The target is a thioredoxin domain-containing protein from Lachnospiraceae. The site of interest surrounds its Trp-Cys-Gly-Pro-Cys motif, where several loops and short stretches of helix offer a mix of nonpolar surface, exposed backbone and acidic side chains.

Target sequence: MKKKVWFGIIAAAMLMACAGCSKKAKSEVVPNDLFANLKTVDFEGNEVTADIFKENDLTVINTWATWCGPCVGEMPELQEVSNELEKEGTKVAIKGLVIEDGDKGIQAGLSEDERKNVQEVLDATKATYQQLLVSEDLTASALSKQAGFPTTYFVDGNGKLVGDPLTGSQDKAGWQKIIEKRLEEVKSEK

The starting design is a 63-residue helical minibinder: MSAEELAKRIAREFIEAFFPRNEVPIEDVKRLLKERDPDGRVTLKAVKRELFREYLLRVIARQ

Predicted complex (target, then binder):
Amino acid sequence: MKKKVWFGIIAAAMLMACAGCSKKAKSEVVPNDLFANLKTVDFEGNEVTADIFKENDLTVINTWATWCGPCVGEMPELQEVSNELEKEGTKVAIKGLVIEDGDKGIQAGLSEDERKNVQEVLDATKATYQQLLVSEDLTASALSKQAGFPTTYFVDGNGKLVGDPLTGSQDKAGWQKIIEKRLEEVKSEK
Amino acid sequence: MSAEELAKRIAREFIEAFFPRNEVPIEDVKRLLKERDPDGRVTLKAVKRELFREYLLRVIARQ
């Protein structure tokens, strides 16, 4: 099978550049209490505190950005899972955490133009689960050090992380299996 | 080539090189920008705007 002309030339250069880049500081320990003192606002303007975690056995915080293809691509399936959890009365909530990084790293809130872009993505994906915004405290937290998007955090009813953060998008079946496992971990004391 | 046209080209190259990955490593985005725009004629924000438009179209096309 012959390769595409542009891929053969450009891919060789890209592969050399990527091969020279090593992964460092990946998978650093994330503090268990990253969200324990959450105080922010959601996309609709409501104040949100860590009290939201008490409403469920598990809260799934999915970080995303409008420029992140895998993030946006999984949102319709996350919405389907959210609908199923609600219909079944399962005490698990899915929430988004939209992070529109600036040139200088993670920034709190969203500009007017960023809000318009977020709204367009929510409309296109039909996602209606609560969207949290980055607070100033989170800009200085371990959240600012995540290596890529999406990264998903799992939070118990006391505001503590359940297991390691998950990097990367999933399909619906993947999310169902992951959430089931993390919920079992919350309910288990060993 | 204008800064606007350069930002669009960089976004297309990002999509062609890294799509359909299940994640976006931040350092890869920064590295591609540096390699294609060593003189700093475009901002990361400008590239992200073009990425946003392209990904939104792909989500709509899937539905």
């Amino acid at each position: 099978m012959k390769k595409k002309v542009w891929f053969g030339i450009i891919a060789a250069a890209m592969l050399m550049a990527c091969a020279g880049c090593s992964k460092k500081a990946k998978s650093e320990v994330v503090p268990n209490d990253l969200f324990a003192n959450l105080k922010t606002v959601d996309f609709e303007g409501n104040e949100v505190t860590a009290d939201i975690f008490k409403e469920n056995d598990l809260t799934v915080i999915n970080t995303w950005a409008t420029w992140c293809g895998p993030c946006v691509g999984e949102m319709p399936e996350l919405q389907e899972v959210s609908n199923e959890l609600e219909k079944e009365g399962t005490k698990v909530a899915i929430k988004g955490l939209v992070i529109e990084d600036g040139d200088k790293g993670i920034q709190a809130g969203l500009s007017e133009d960023e809000r318009k872009n977020v709204q367009e993505v929510l409309d296109a994906t039909k996602a209606t689960y609560q969207q949290l915004l980055v607070s100033e405290d989170l800009t200085a937290s371990a959240l600012s050090k995540q290596a890529g998007f999406p990264t998903t955090y799992f939070v118990d009813g006391n505001g503590k992380l359940v297991g390691d953060p998950l990097t990367g998008s999933q399909d619906k079946a993947g999310w169902q299996k992951i959430i089931e496992k993390r919920l079992e971990e919350v309910k288990s004391e060993k | 080539m204008s800064a606007e046209e350069l930002a669009k080209r960089i976004a297309r190259e990002f999509i062609e090189a890294f799509f359909p990955r299940n994640e976006v490593p931040i350092e890869d985005v920064k590295r591609l920008l540096k390699e294609r725009d060593p003189d700093g004629r475009v901002t990361l924000k400008a590239v992200k705007r073009e990425l946003f438009r392209e990904y939104l179209l792909r989500v709509i096309a899937r539905q």

Nothing here is measured in a lab: structures and outcomes alike are computed predictions. Each candidate is made from the best design so far, called the parent, and compared with it. All edits are to the binder.

## Candidate 1: T43S

With T43S, predicted affinity holds. The binder's Thr43 sits in a loop and only grazes the target's Asp103. Serine keeps the hydroxyl, drops the methyl and makes no lasting contact, while the binder's Lys48 gains a hydrogen bond to the target backbone at Glu100. The methyl seems dispensable, and the parent stays.

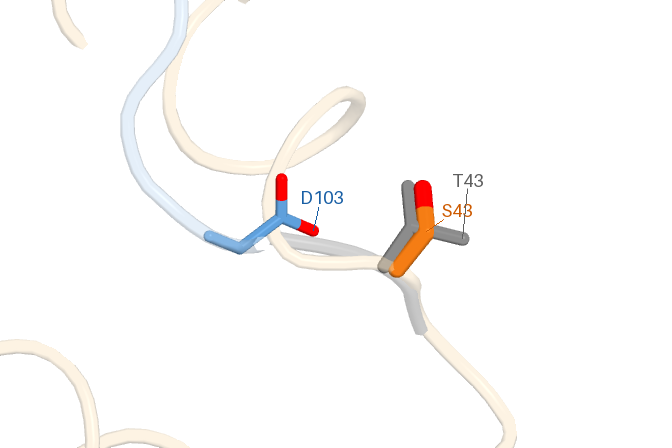
T43S beside the target's Asp103, with the old side chain in gray, the new one in orange and the target in blue. Each close-up shows one of several predicted models, with close polar atoms joined by dashes; the description keeps to bonds found in a majority of the models.

## Candidate 2: N22Q and Q63E

Next come N22Q and Q63E, and predicted binding deteriorates. The binder's loop residue Asn22 rests on the target's Gly168 and uses its backbone to hydrogen-bond with Ser169. Gln63, the binder's last residue, merely brushes the target's Ala124 and Lys126. The candidate cannot be placed reliably on the target. Lengthening the more engaged residue, Asn22, is the likelier cause, but the edits are not separated.

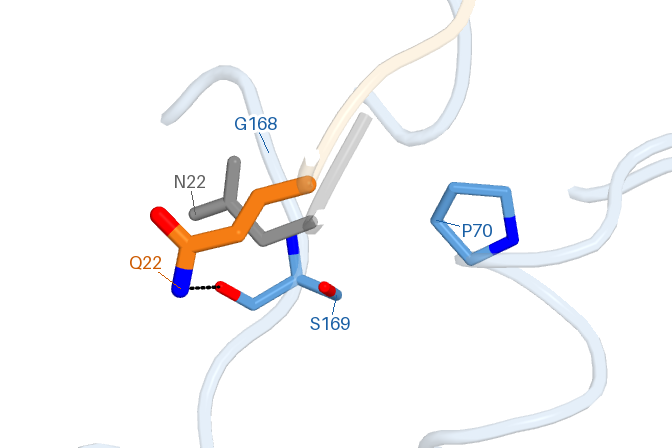
N22Q with the target's Pro70, Gly168 and Ser169.

## Candidate 3: K48R

For K48R, the result in modelled binding is parity with the parent. Lys48, on the binder's third helix, lies against the target's Trp67. Arginine keeps that contact and reaches the target's Asp101, adding a salt bridge and a hydrogen bond to its backbone. Exposed polar contacts compete with water, which may be why these bring no benefit. Lysine stays.

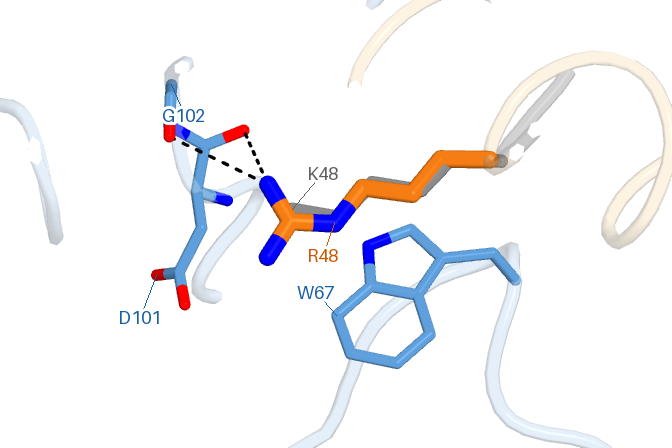
K48R with the target's Trp67, Asp101 and Gly102.

## Candidate 4: N22Y

For N22Y, predicted affinity falls steeply. No dependable pose emerges, so the tyrosine's contacts are unknown. Asparagine sits close against the target's Gly168 and Ser169, and a bulky ring could keep the backbones from pairing. That reading also fits the earlier loss with glutamine.

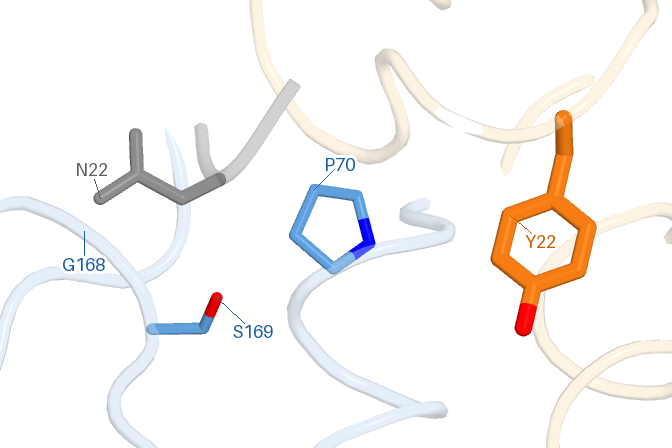
N22Y laid onto the parent's pose, with the target's Pro70, Gly168 and Ser169.

## Candidate 5: F52S and V59A

After F52S and V59A, expected affinity holds. On the parent's third helix, Phe52 covers the target's Thr66, Asn117, Glu120 and Val121, and Val59 meets the target's Val72. Serine instead hydrogen-bonds to the target backbone at Trp67, and alanine has no stable partner. The binder takes a different pose, which may make up for the lost packing. Neither edit is kept.

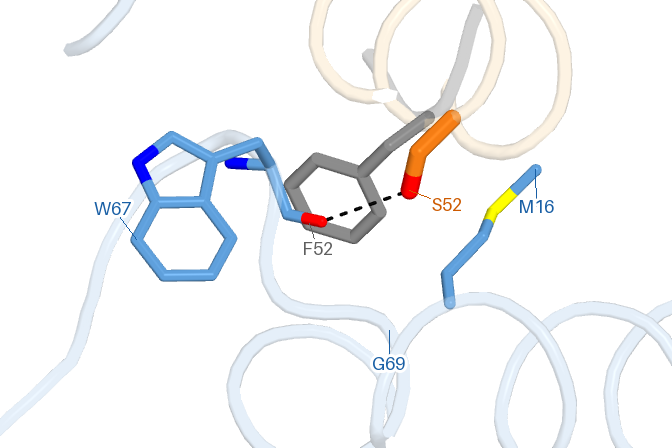
F52S with the old binder laid onto the new pose, near the target's Met16, Trp67 and Gly69.

## Candidate 6: Y55F

With Y55F, computed binding persists essentially unchanged. From the third helix, either ring lies across the target's Trp67, Cys68 and Gly69, although the binder's Val24 loses touch with that cysteine in the candidate. The ring appears to matter more than the hydroxyl. The parent keeps its tyrosine.

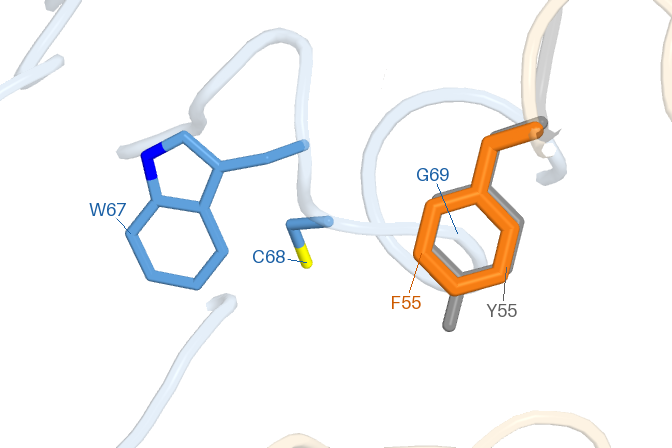
Y55F with the target's Trp67, Cys68 and Gly69.

## Candidate 7: E23Q

For E23Q, predicted binding comes out on a par with the parent. Glutamate and glutamine both lean from the binder's loop onto the target's Thr167, suggesting that this contact needs no charge. The binder's Val24 again parts from the target's Cys68. The edit is not carried forward.

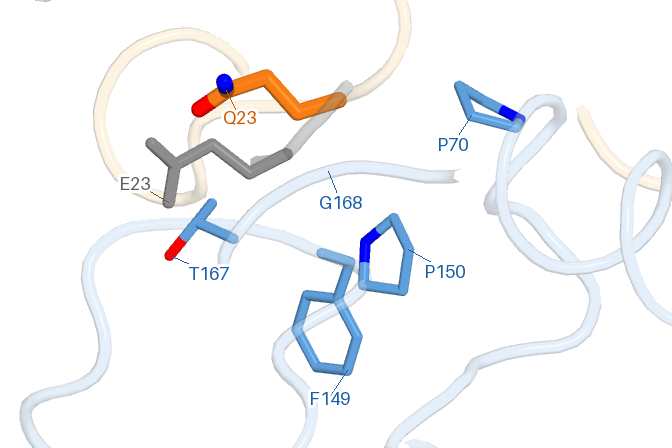
E23Q with the target's Pro70, Phe149, Pro150, Thr167 and Gly168.

## Candidate 8: R49L

For R49L, predicted affinity rises. Arg49, on the binder's third helix, has no consistent contact, and leucine only skims the target's Asn117. So light a touch does not explain the gain, though a less flexible, helix-friendly side chain might help at the rim of the interface. This candidate becomes the parent.

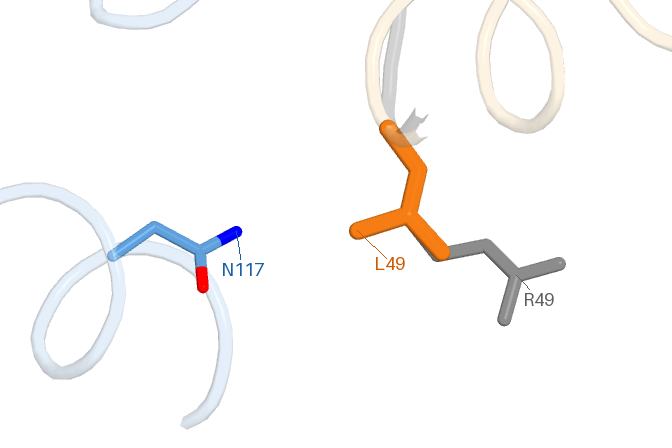
R49L beside the target's Asn117.

## Candidate 9: F52M

As a result of F52M, modelled affinity decreases. Methionine retains phenylalanine's contacts with the target's Thr66, Asn117 and Val121 but gives up Glu120. Elsewhere, the binder's Lys45 gains a salt bridge to the target's Asp113, while its Val59 leaves the target's Ala124. In this parent, a slimmer side chain may cover the patch less fully. Phenylalanine stays.

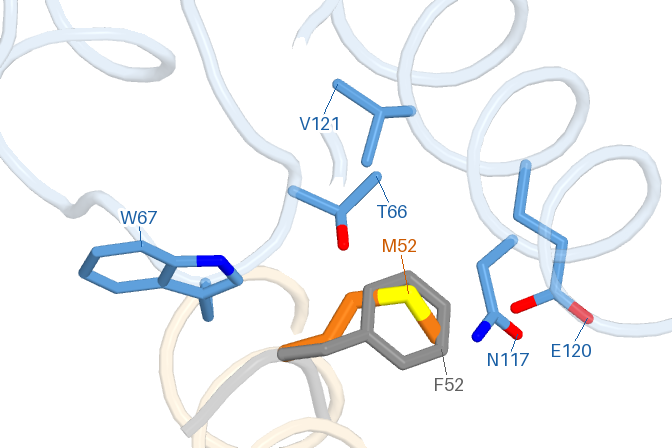
F52M with the target's Thr66, Trp67, Asn117, Glu120 and Val121.

## Candidate 10: P25T

Next is P25T, and predicted binding improves greatly. Pro25, in the loop before the binder's second helix, lightly touches the target's Ala147 and Gly148. Threonine adds only a glancing contact with the target's Trp67, but the pose shifts. The binder's Ile26 gives up the target's Phe149 and a backbone hydrogen bond with Ala147, settling on Trp67 and Asp101. The binder's Val29 joins it on the tryptophan.

Proline restricts the backbone, so replacing it plausibly lets the second helix bring these nonpolar side chains onto the indole ring. This is the new parent, carrying R49L and P25T.

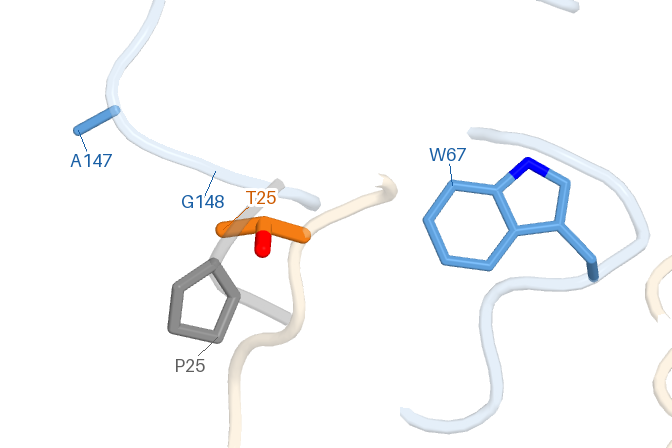
P25T with the target's Trp67, Ala147 and Gly148.

## Candidate 11: K30S and K48I

For K30S with K48I, the result is a large loss in predicted binding. In the parent, Lys30 on the second helix hydrogen-bonds to the target backbone at Asp103. The binder's Lys48 does likewise at the target's Asp101 while lying along Trp67. The candidate has no trustworthy pose. Serine is probably too short for the first role, and isoleucine's side chain cannot donate a hydrogen bond, but neither edit can be blamed alone.

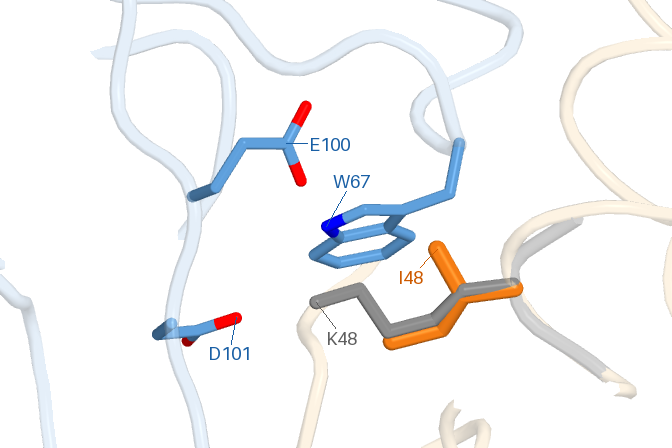
K48I laid onto the parent's pose, with the target's Trp67, Glu100 and Asp101.

## Candidate 12: L56R

For L56R, expected affinity falls sharply. Leu56, on the binder's third helix, nestles against the target's Glu120 and Val121. Arginine forms a salt bridge with the glutamate but abandons the valine, and the binder's Ile60 picks up the target's Ala124. An ion pair is apparently a poor exchange for nonpolar cover here.

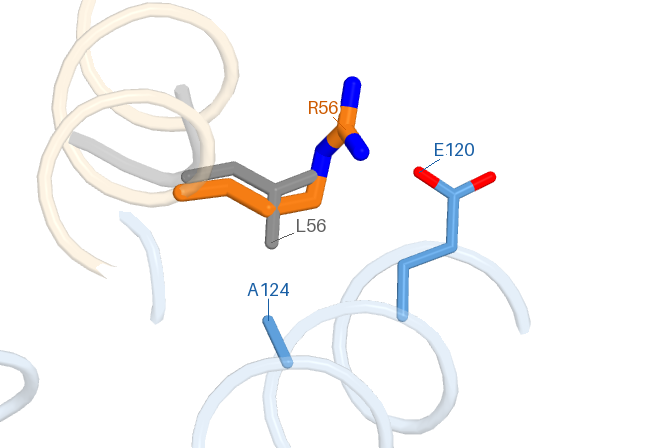
L56R with the old binder laid onto the new pose, near the target's Glu120 and Ala124.

## Candidate 13: F52M and L56I

As a result of F52M and L56I together, predicted affinity increases. Methionine again meets the target's Thr66, Asn117 and Val121 without reaching Glu120. Isoleucine keeps leucine's hold on the target's Glu120 and Val121 and adds Ala124, which the binder's Val59 releases. The binder's Leu44, Lys45 and Tyr55 also gain contacts with the target's Gly102, Asp113 and Val72, respectively.

The pair may seat the third helix more snugly. Because F52M alone loses ground, it is tempting to credit isoleucine, but L56I is never tried alone and the parent has since acquired P25T. Both edits pass into the new parent.

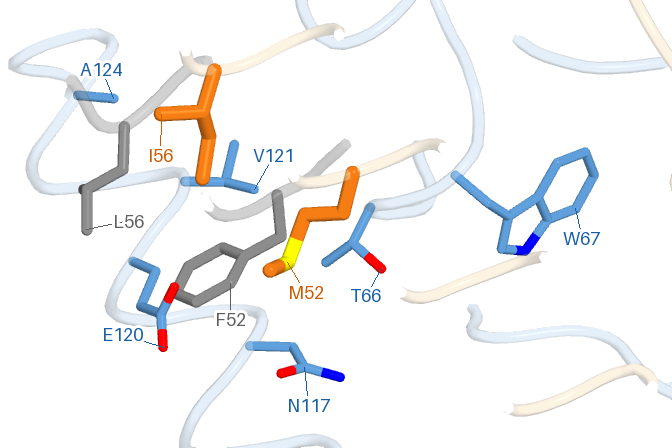
F52M and L56I with the target's Thr66, Trp67, Asn117, Glu120, Val121 and Ala124.

## Candidate 14: R58Y

With R58Y, modelled binding remains about the same. Arg58, on the binder's third helix, has no regular partner. Tyrosine finds the target's Trp6, and the binder's Pro20 meets the target's Ala13. Both contacts involve the target's hydrophobic N-terminal stretch, outside the main site, and seem to add little. The parent stands.

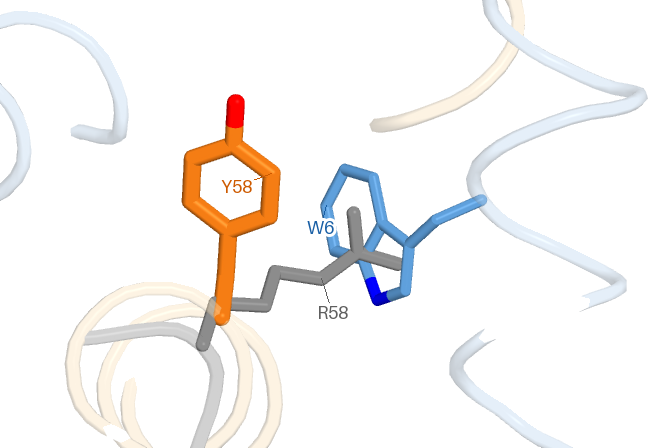
R58Y beside the target's Trp6.

## Candidate 15: K48R and V59M

For K48R with V59M, the result is a loss in computed binding. Arginine keeps lysine's contacts with the target's Trp67 and Asp101, but trades a hydrogen bond to the Glu100 backbone for a salt bridge. Methionine adds the target's Ala124 to valine's partners, Val72 and Thr125.

The binder's Tyr55 gains a hydrogen bond to the target backbone at Gly69, yet its Leu44, Tyr55 and Ile60 lose the target's Gly102, Val72 and Ala124, respectively. The longer side chains may nudge the helix out of its seat. K48R is neutral in an earlier parent, which points toward methionine without settling the matter.

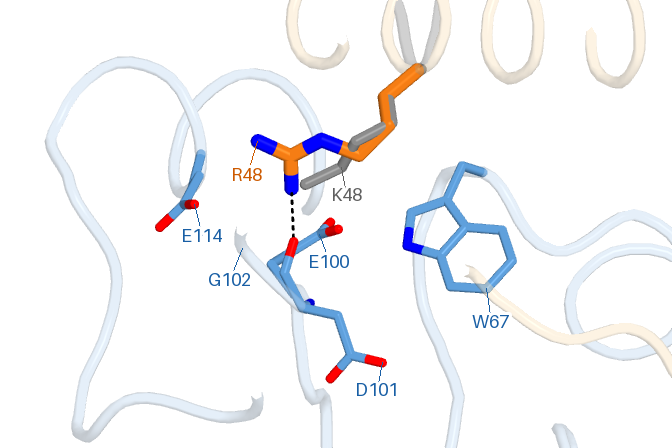
K48R with the target's Trp67, Glu100, Asp101, Gly102 and Glu114.

## What this target wants

The best design is candidate 13, which carries P25T, R49L, F52M and L56I and is predicted to bind far better than the start, with a confidently modelled interface.

Final sequence: MSAEELAKRIAREFIEAFFPRNEVTIEDVKRLLKERDPDGRVTLKAVKLELMREYILRVIARQ

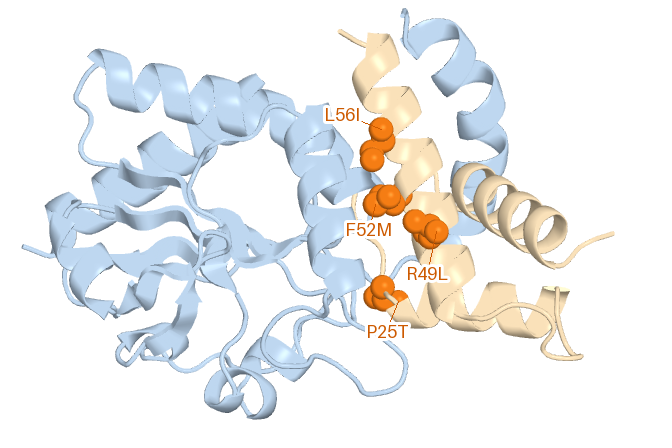
The final complex, with the target in pale blue, the binder in pale orange and side chains that differ from the start as orange spheres.

The predictions favor surrounding the target's Trp67 with nonpolar groups, here the binder's Val24, Ile26, Val29, Leu51, the stem of Lys48 and an aromatic ring at position 55. In the binder's loop, they favor compact Asn22 and threonine over proline at 25, with the backbones of Asn22 and Val24 paired to the target's Ser169 and Phe149.

Along the third helix, they favor nonpolar side chains that fit as a set: Met52, Ile56, Val59 and Ile60, with Leu49 at the rim. Long, positive side chains suit the target's acidic edge, where the binder's Lys30, Lys45 and Lys48 make salt bridges or hydrogen bonds.

They argue against bulk at binder position 22, arginine at 56, replacing both Lys30 and Lys48 with short uncharged residues, and enlarging 48 and 59 together. An added salt bridge is no guarantee of better predicted binding, especially when it costs nonpolar packing.